Engineer: A methionine in a target loop sits at the heart of this site on shikimate kinase from Alphaproteobacteria.

The target: MNQHKSQTKSDAARQFIVLVGLMGSGKTSIGRRIAGASGLPFVDTDDEVEKAAGCTIPEIFSRFGEQEFRNGERRVIARILAGQPSVIASGGGSFIDGQTRAAIKKHGVCIWLRADLDTLVKRTQRKNNRPLLQNGDPREILRRLMEERYPIYGEADIIIDVGDELADHTAKRAMKLIDEFRKQDAAASVK

The starting minibinder: MTEEELEDKALAYEQVIEAALTVQALDDEEKKRELQEELAEIKSSMSVDELSDAFFRIMGKALS

Modelled complex:
């Protein structure tokens, strides 16, 4: 029965917008612009983890270790998704966790900001004038990381290729795709 | 801080998180333990450049 058009809770309407992707994909800059355009608050999960822990992410790692960081991240994201709809810049590790990924997909429209290798190299090497060859080839490192992460990011609802385009332009494309996704979803429920 | 400086900090923190995920997934327990000790040496006083250098150093060892 598809006659209940009354108010629903946020979890019923997938009101969140969640950005995922590797470092350098523009989750924060593009996410802020999407939040402005959609009239929703912007939330960075890494900031929320630091608030909950009372210390910085490097301090969490040095004092409590990687597993405690991941446990805290999982708790924080669950709390955000239970609250008011927002645009979420998801920390790099969050979408890799299957439980968190399922929650994100249940409560929001998930957008993968997909950068190619050249973009990632450019954005991670911008200030690096030091020799890195003693520690491995940065391009090869990033290529291997893409191979491990990109299949998982492919579970997102929307894929947006990012690069040299201004964040404002990418955010406008994102809003159009979100609107189209939601119209398609609404049309399917009427059938 | 400027928007660029905030984005640089966010990038460096994401690099730390990705390094930790890669190290946790290692099958070689001796290498994993060694690199976990390197991750534990990361400090909040490190600059974004130092965090980025640590990321590439740790990843280079992890993937070698």
């Amino acid at each position: 029965m598809n006659q209940h058009k009354s108010q629903t809770k946020s979890d019923a309407a997938r009101q969140f917008i969640v950005l995922v992707g590797l470092m350098g994909s523009g989750k924060t800059s593009i996410g802020r612009r999407i939040a402005g355009a959609s009239g929703l608050p912007f939330v960075d999960t890494d900031d929320e983890v630091e608030k909950a822990a009372g210390c910085t992410i490097p301090e969490i790692f040095s004092r409590f270790g990687e597993q405690e960081f991941r446990n805290g991240e999982r708790r924080v994201i669950a709390r955000i998704l239970a609250g008011q709809p927002s645009v979420i810049a998801s920390g790099g590790g969050s979408f890799i966790d299957g439980q968190t990924r399922a929650a994100i997909k249940k409560h929001g429209v998930c957008i993968w900001l997909r950068a190619d290798l050249d973009t990632l190299v450019k954005r991670t090497q911008r200030k690096n004038n030091r020799p890195l060859l003693q520690n491995g080839d940065p391009r090869e490192i990033l290529r291997r990381l893409m191979e491990e992460r990109y299949p998982i990011y492919g579970e997102a609802d929307i894929i947006i290729d990012v690069g040299d385009e201004l964040a404002d332009h990418t955010a406008k494309r994102a809003m159009k795709l979100i609107d189209e996704f939601r119209k398609q979803d609404a049309a399917a429920s009427v059938k | 801080m400027t928007e660029e400086e905030l984005e640089d900090k966010a990038l460096a923190y994401e690099q730390v998180i990705e390094a930790a995920l890669t190290v946790q997934a290692l099958d070689d327990e001796e290498k994993k333990r060694e690199l976990q000790e390197e991750l534990a040496e990361i400090k909040s006083s490190m600059s974004v450049d130092e965090l980025s250098d640590a990321f590439f150093r740790i990843m280079g060892k992890a993937l070698s």

Analyst: That is the target's Met23, which the binder's first and third helices both touch. Structures and binding effects here are all computed, not measured.

Engineer: What about a binder with lysine in place of Ala40, tyrosine in place of Ser52 and alanine in place of Asp53?

Analyst: It is predicted to be severely damaging. Ala53 gives up Asp53's salt bridge to the target's Arg130, a possible cause, while Lys40 and Tyr52 only graze the target.

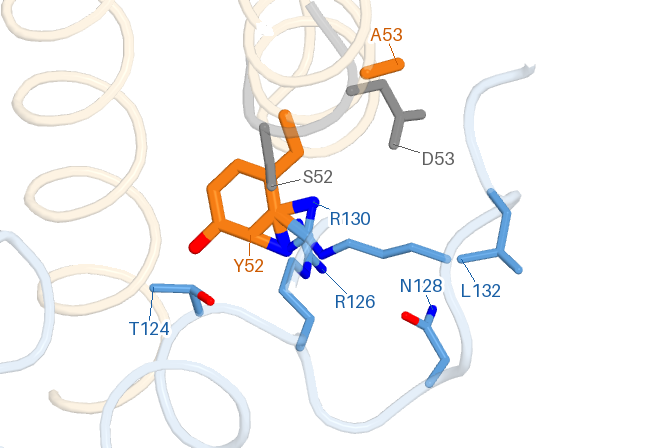
Alanine in place of Asp53 and tyrosine in place of Ser52 near the target's Arg130 and Thr124, with old side chains gray, new ones orange and target residues blue. In every panel, a dashed line is a polar contact in that particular model; the text counts only contacts that most of the models share.

Engineer: Methionine in place of Leu11, glutamine in place of Val16 and glutamate in place of Phe56?

Analyst: This mutant is predicted to be very damaging, with no reliable pose. Phe56 lay against the target's Pro138 and Ile141, a greasy patch that probably disfavors charge.

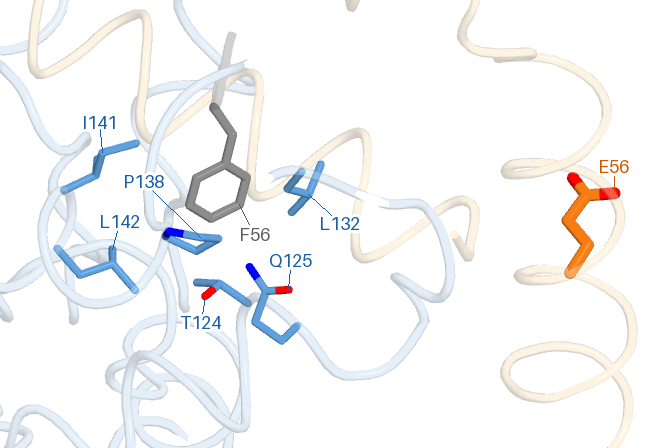
Glutamate in place of Phe56, overlaid on the earlier pose, near the target's Pro138 and Ile141.

Engineer: Tyrosine in place of Glu7, leucine in place of Ala10 and tryptophan in place of Phe55?

Analyst: Heavily damaging, the prediction says, and placement is uncertain. Only Phe55 had steady contact, with the target's Met23; the bulkier replacements may not fit.

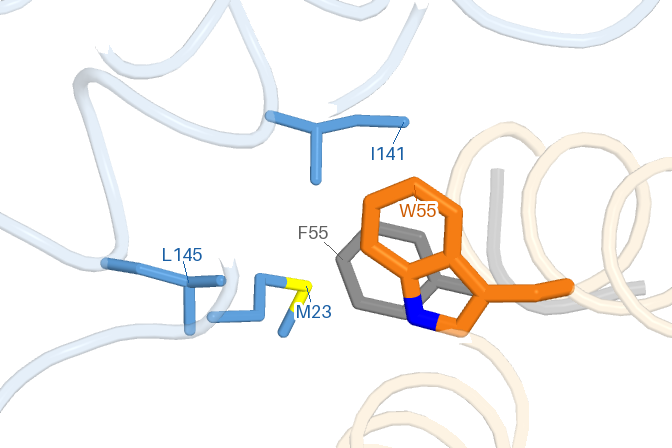
Tryptophan in place of Phe55 near the target's Met23.

Engineer: Glutamate in place of Asp8, aspartate in place of Glu18 and methionine in place of Leu63?

Analyst: Though conservative, these are predicted to be strongly damaging, leaving no dependable pose. Asp8 and Glu18 paired with the target's Lys127 and Arg149, so side-chain length may matter.

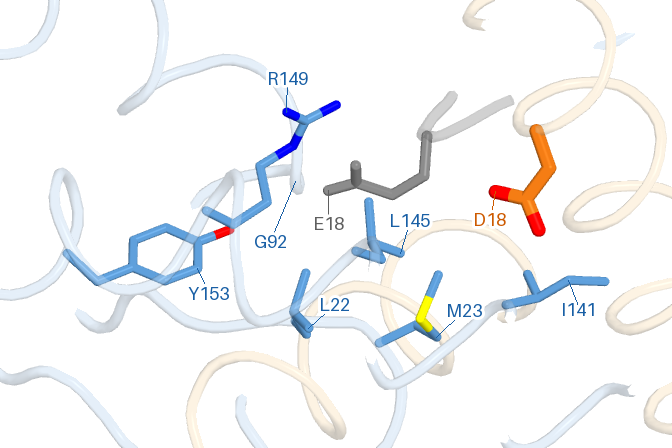
Aspartate in place of Glu18, overlaid on the earlier pose, near the target's Met23 and Arg149.

Engineer: Glutamate in place of Asp53, phenylalanine in place of Met59 and glutamine in place of Leu63?

Analyst: The set is predicted to be severely damaging, without a credible pose. Met59 and Leu63 both covered the target's Ile141, where a rigid ring or polar amide may fit poorly.

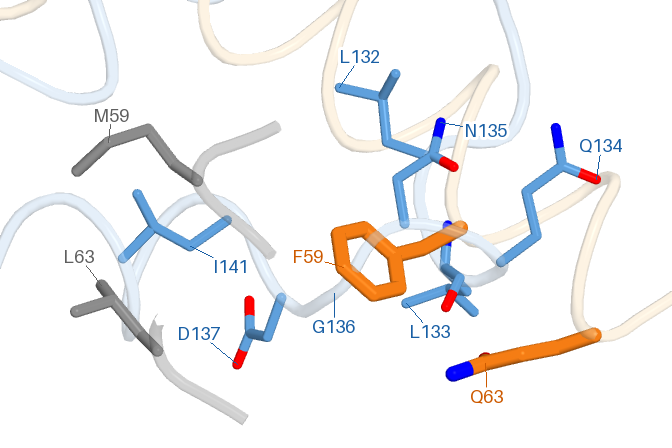
Phenylalanine in place of Met59 and glutamine in place of Leu63, overlaid on the earlier pose, near the target's Ile141.

Engineer: Leucine in place of Tyr13, arginine in place of Ala25 and tyrosine in place of Leu63?

Analyst: These are predicted to be advantageous, and the mutant becomes the current lead. Tyr63 keeps leucine's contacts with the target's Ile141 and Arg144, adding a hydrogen bond to Glu148. Leu13 keeps the target's Ile57 but trades Pro58 for Asp46 and Glu50. Arg25 makes no steady contact, and the credit cannot be divided.

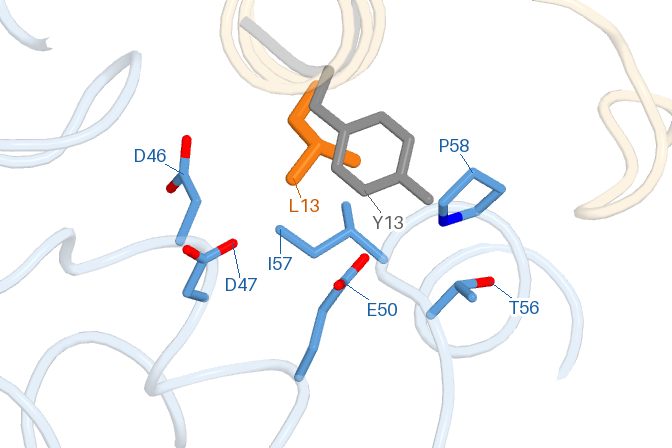
Leucine in place of Tyr13 near the target's Asp46, Glu50 and Ile57.

Engineer: Glutamine in place of Glu3, glutamate in place of Lys9 and methionine in place of Lys61?

Analyst: The combination is predicted to be very damaging, and its pose is unresolved. Glu3 paired with the target's Arg33, and Lys9 with its Asp47 and Glu50; reversing the lysine's charge plausibly brings repulsion.

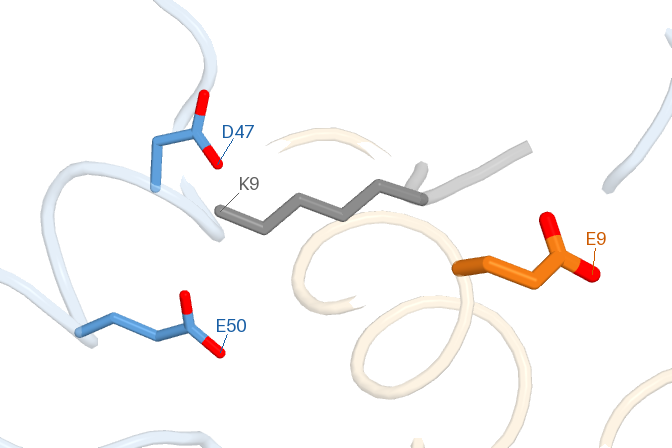
Glutamate in place of Lys9, overlaid on the earlier pose, near the target's Asp47 and Glu50.

Engineer: Aspartate in place of Glu14, leucine in place of Gln24 and leucine in place of Phe56?

Analyst: Strongly damaging is the forecast, with no trustworthy pose. Aspartate may fall short of Glu14's partner, the target's Lys27, and leucine may underfill Phe56's patch.

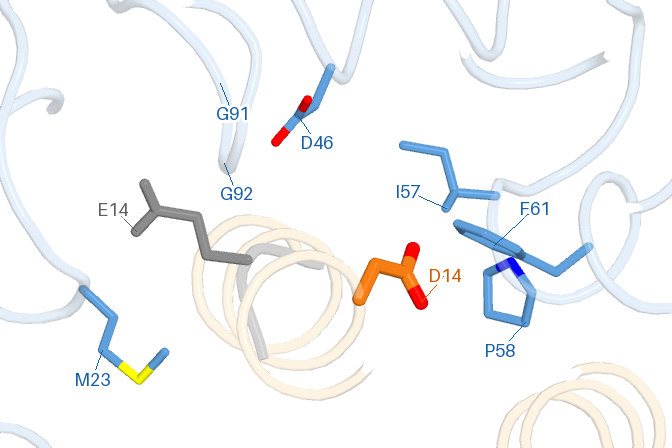
Aspartate in place of Glu14, overlaid on the earlier pose, near the target's Met23 and Asp46.

Engineer: Leucine in place of Glu3, glutamate in place of Asp49 and lysine in place of Arg57?

Analyst: They are predicted to be tolerated, leaving the current lead unchanged. Leu3 swaps a salt bridge to the target's Arg33 for contact with Ser29. Glu49 and Lys57 settle against the target's Lys127 and Asn135, perhaps compensating.

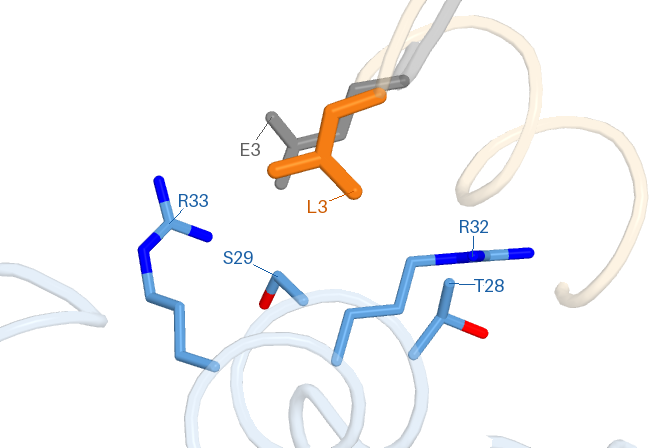
Leucine in place of Glu3 near the target's Ser29 and Arg33.

Engineer: Lysine in place of Glu4, serine in place of Glu7 and proline in place of Ile42?

Analyst: This mutant is predicted to be damaging, though less drastically than the earlier setbacks. Each mutation sheds something on the target: Glu4's salt bridge to Lys127, Glu7's hydrogen bonds to Ser29, and Ile42's contact with Pro58.

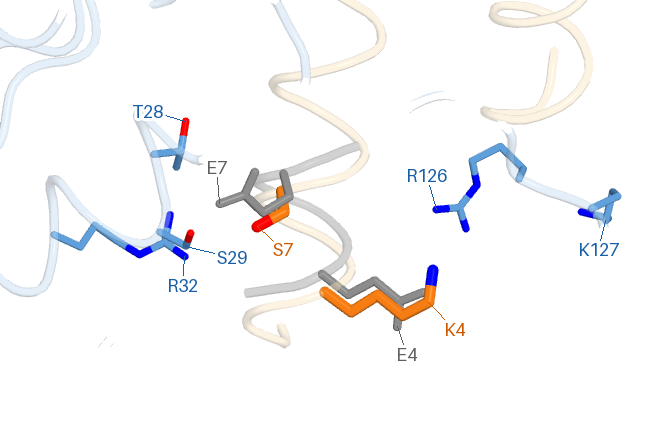
Lysine in place of Glu4 and serine in place of Glu7 near the target's Lys127 and Ser29.

Engineer: Phenylalanine in place of Glu7, histidine in place of Glu18 and lysine in place of Leu21?

Analyst: These are predicted to be heavily damaging, and no convincing pose emerges. Histidine removes the charge paired with the target's Arg149, while lysine may be repelled by the target's Arg70, which Leu21 touched.

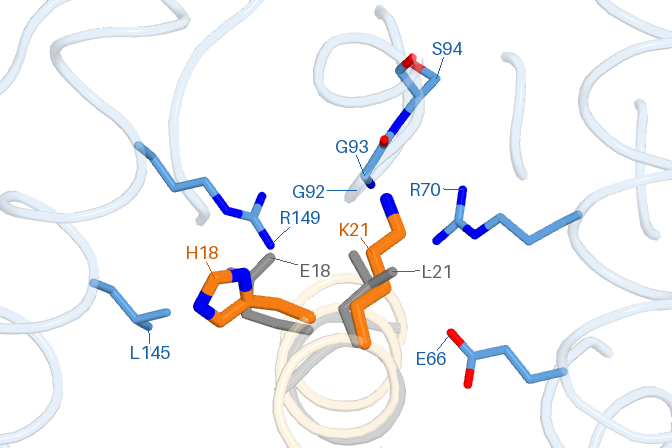
Histidine in place of Glu18 and lysine in place of Leu21, overlaid on the earlier pose, near the target's Arg149 and Arg70.

Engineer: Methionine in place of Gln15, threonine in place of Ile17 and lysine in place of Ala40?

Analyst: The prediction is advantageous, so this becomes the current lead. Met15 keeps the target's Met23 and also reaches Thr124. Thr17 gives up the target's Phe69 and Gly92 but hydrogen-bonds to Asp46. Lys40, like alanine, only brushes the target's Ser62.

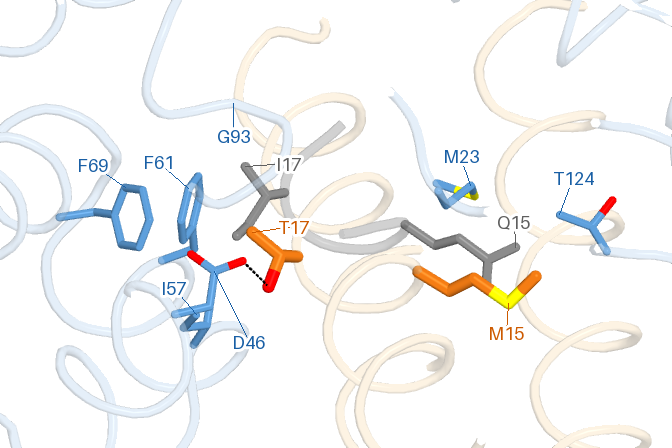
Methionine in place of Gln15 and threonine in place of Ile17 near the target's Met23, Thr124 and Asp46.

Engineer: Glutamine in place of Met15, isoleucine in place of Thr17 and leucine in place of Tyr63?

Analyst: Restoring those starting residues is predicted to be damaging. Position 15 loses the target's Thr124 and position 17 its hydrogen bond to Asp46, while Leu63 touches the same residues as tyrosine. That suggests the first two matter, without isolating either.

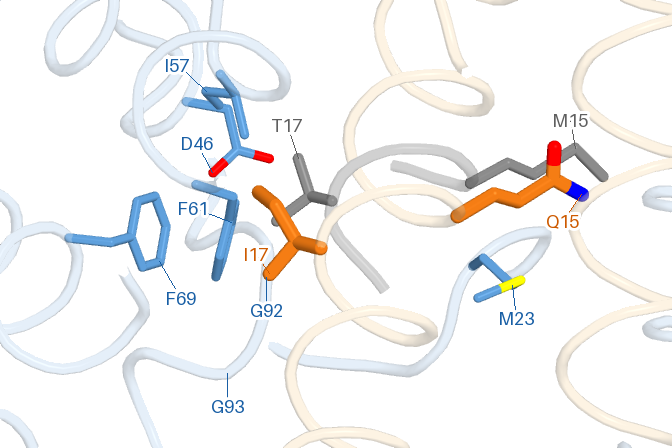
Glutamine in place of Met15 and isoleucine in place of Thr17 near the target's Met23 and Asp46.

Engineer: Aspartate in place of Glu7, isoleucine in place of Leu21 and alanine in place of Arg57?

Analyst: Together they are predicted to be tolerated, but are not carried forward. Asp7 leaves the target's Thr28 and Ser29 to pair with Arg32, Ile21 retains the target's Phe61, and Arg57 had little contact to lose.

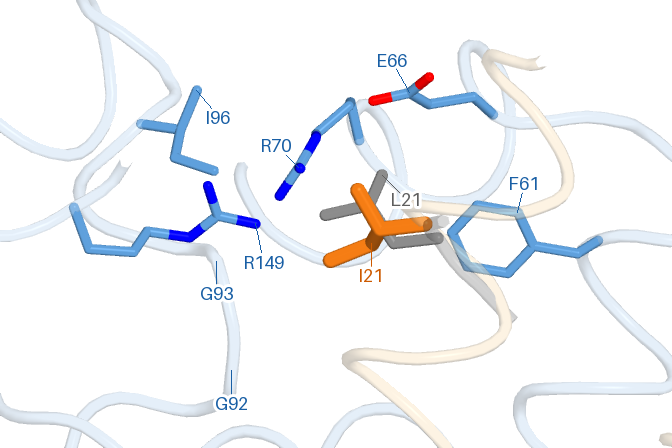
Isoleucine in place of Leu21 near the target's Phe61 and Glu66.

Engineer: Alanine in place of Glu3, lysine in place of Leu11 and isoleucine in place of Met15?

Analyst: This set is predicted to be severely damaging. Lys11 abandons the target's Met23, Ile15 misses its Thr124, and Ala3 loses salt bridges to its Arg32 and Arg33. Since an earlier mutant tolerated losing Glu3, the thinner nonpolar cover is the likelier cause.

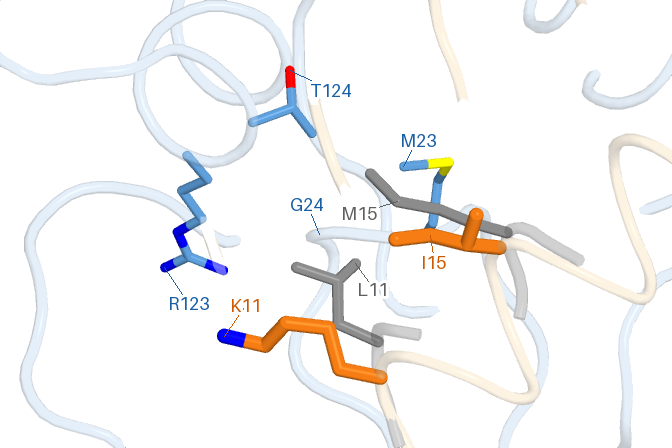
Lysine in place of Leu11 and isoleucine in place of Met15 near the target's Met23 and Thr124.

Engineer: Tyrosine in place of Thr17, serine in place of Gln24 and methionine in place of Gln36?

Analyst: These are predicted to be advantageous, giving a new current lead. Tyr17 loses threonine's hydrogen bond to the target's Asp46, but lies against Asp46, Phe69, Gly91 and Gly93 and hydrogen-bonds to Arg70, Glu73 and the Ser94 backbone. A ring with a polar tip seems suited to that mixed pocket. Ser24 keeps the target's Phe61 and Met36 gains it, so they may contribute too.

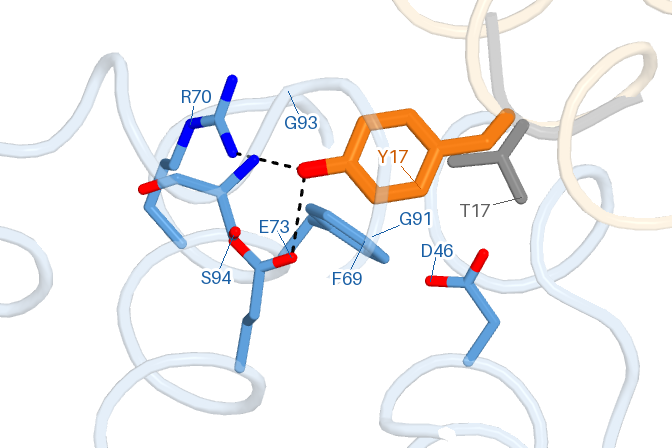
Tyrosine in place of Thr17 near the target's Phe69, Arg70, Glu73 and Ser94.

Engineer: Which design is best overall?

Analyst: That last mutant, predicted to bind far better than the start: MTEEELEDKALALEMVYEAALTVSRLDDEEKKRELMEELKEIKSSMSVDELSDAFFRIMGKAYS

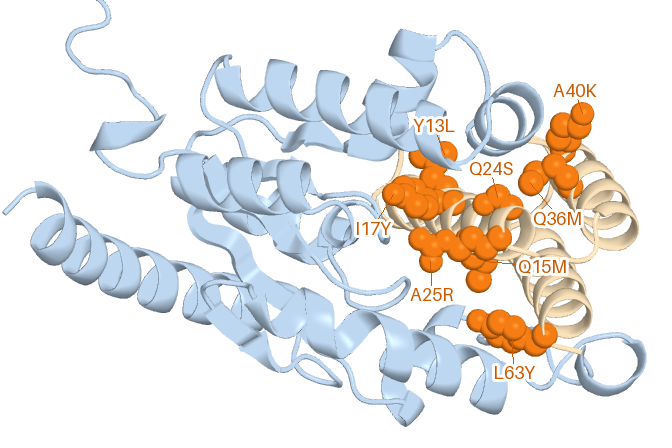
The final complex, with the target pale blue, the binder pale orange and mutated side chains as orange spheres.

Engineer: So what does this target want?

Analyst: The predictions favor nonpolar cover for the target's Met23 from the binder's Leu11, Met15 and Phe55, and for its Ile141 from Phe56, Met59 and Tyr63. They favor tyrosine at binder position 17, and uncharged side chains at 21, 24 and 36 against the target's Phe61. Favored salt bridges join the binder's Lys9, Glu14 and Glu18 to the target's Asp47, Lys27 and Arg149. They argue against charges in the greasy patches, reversing those paired charges or shortening those glutamates, though every such lesson is inferred from mutations made in groups.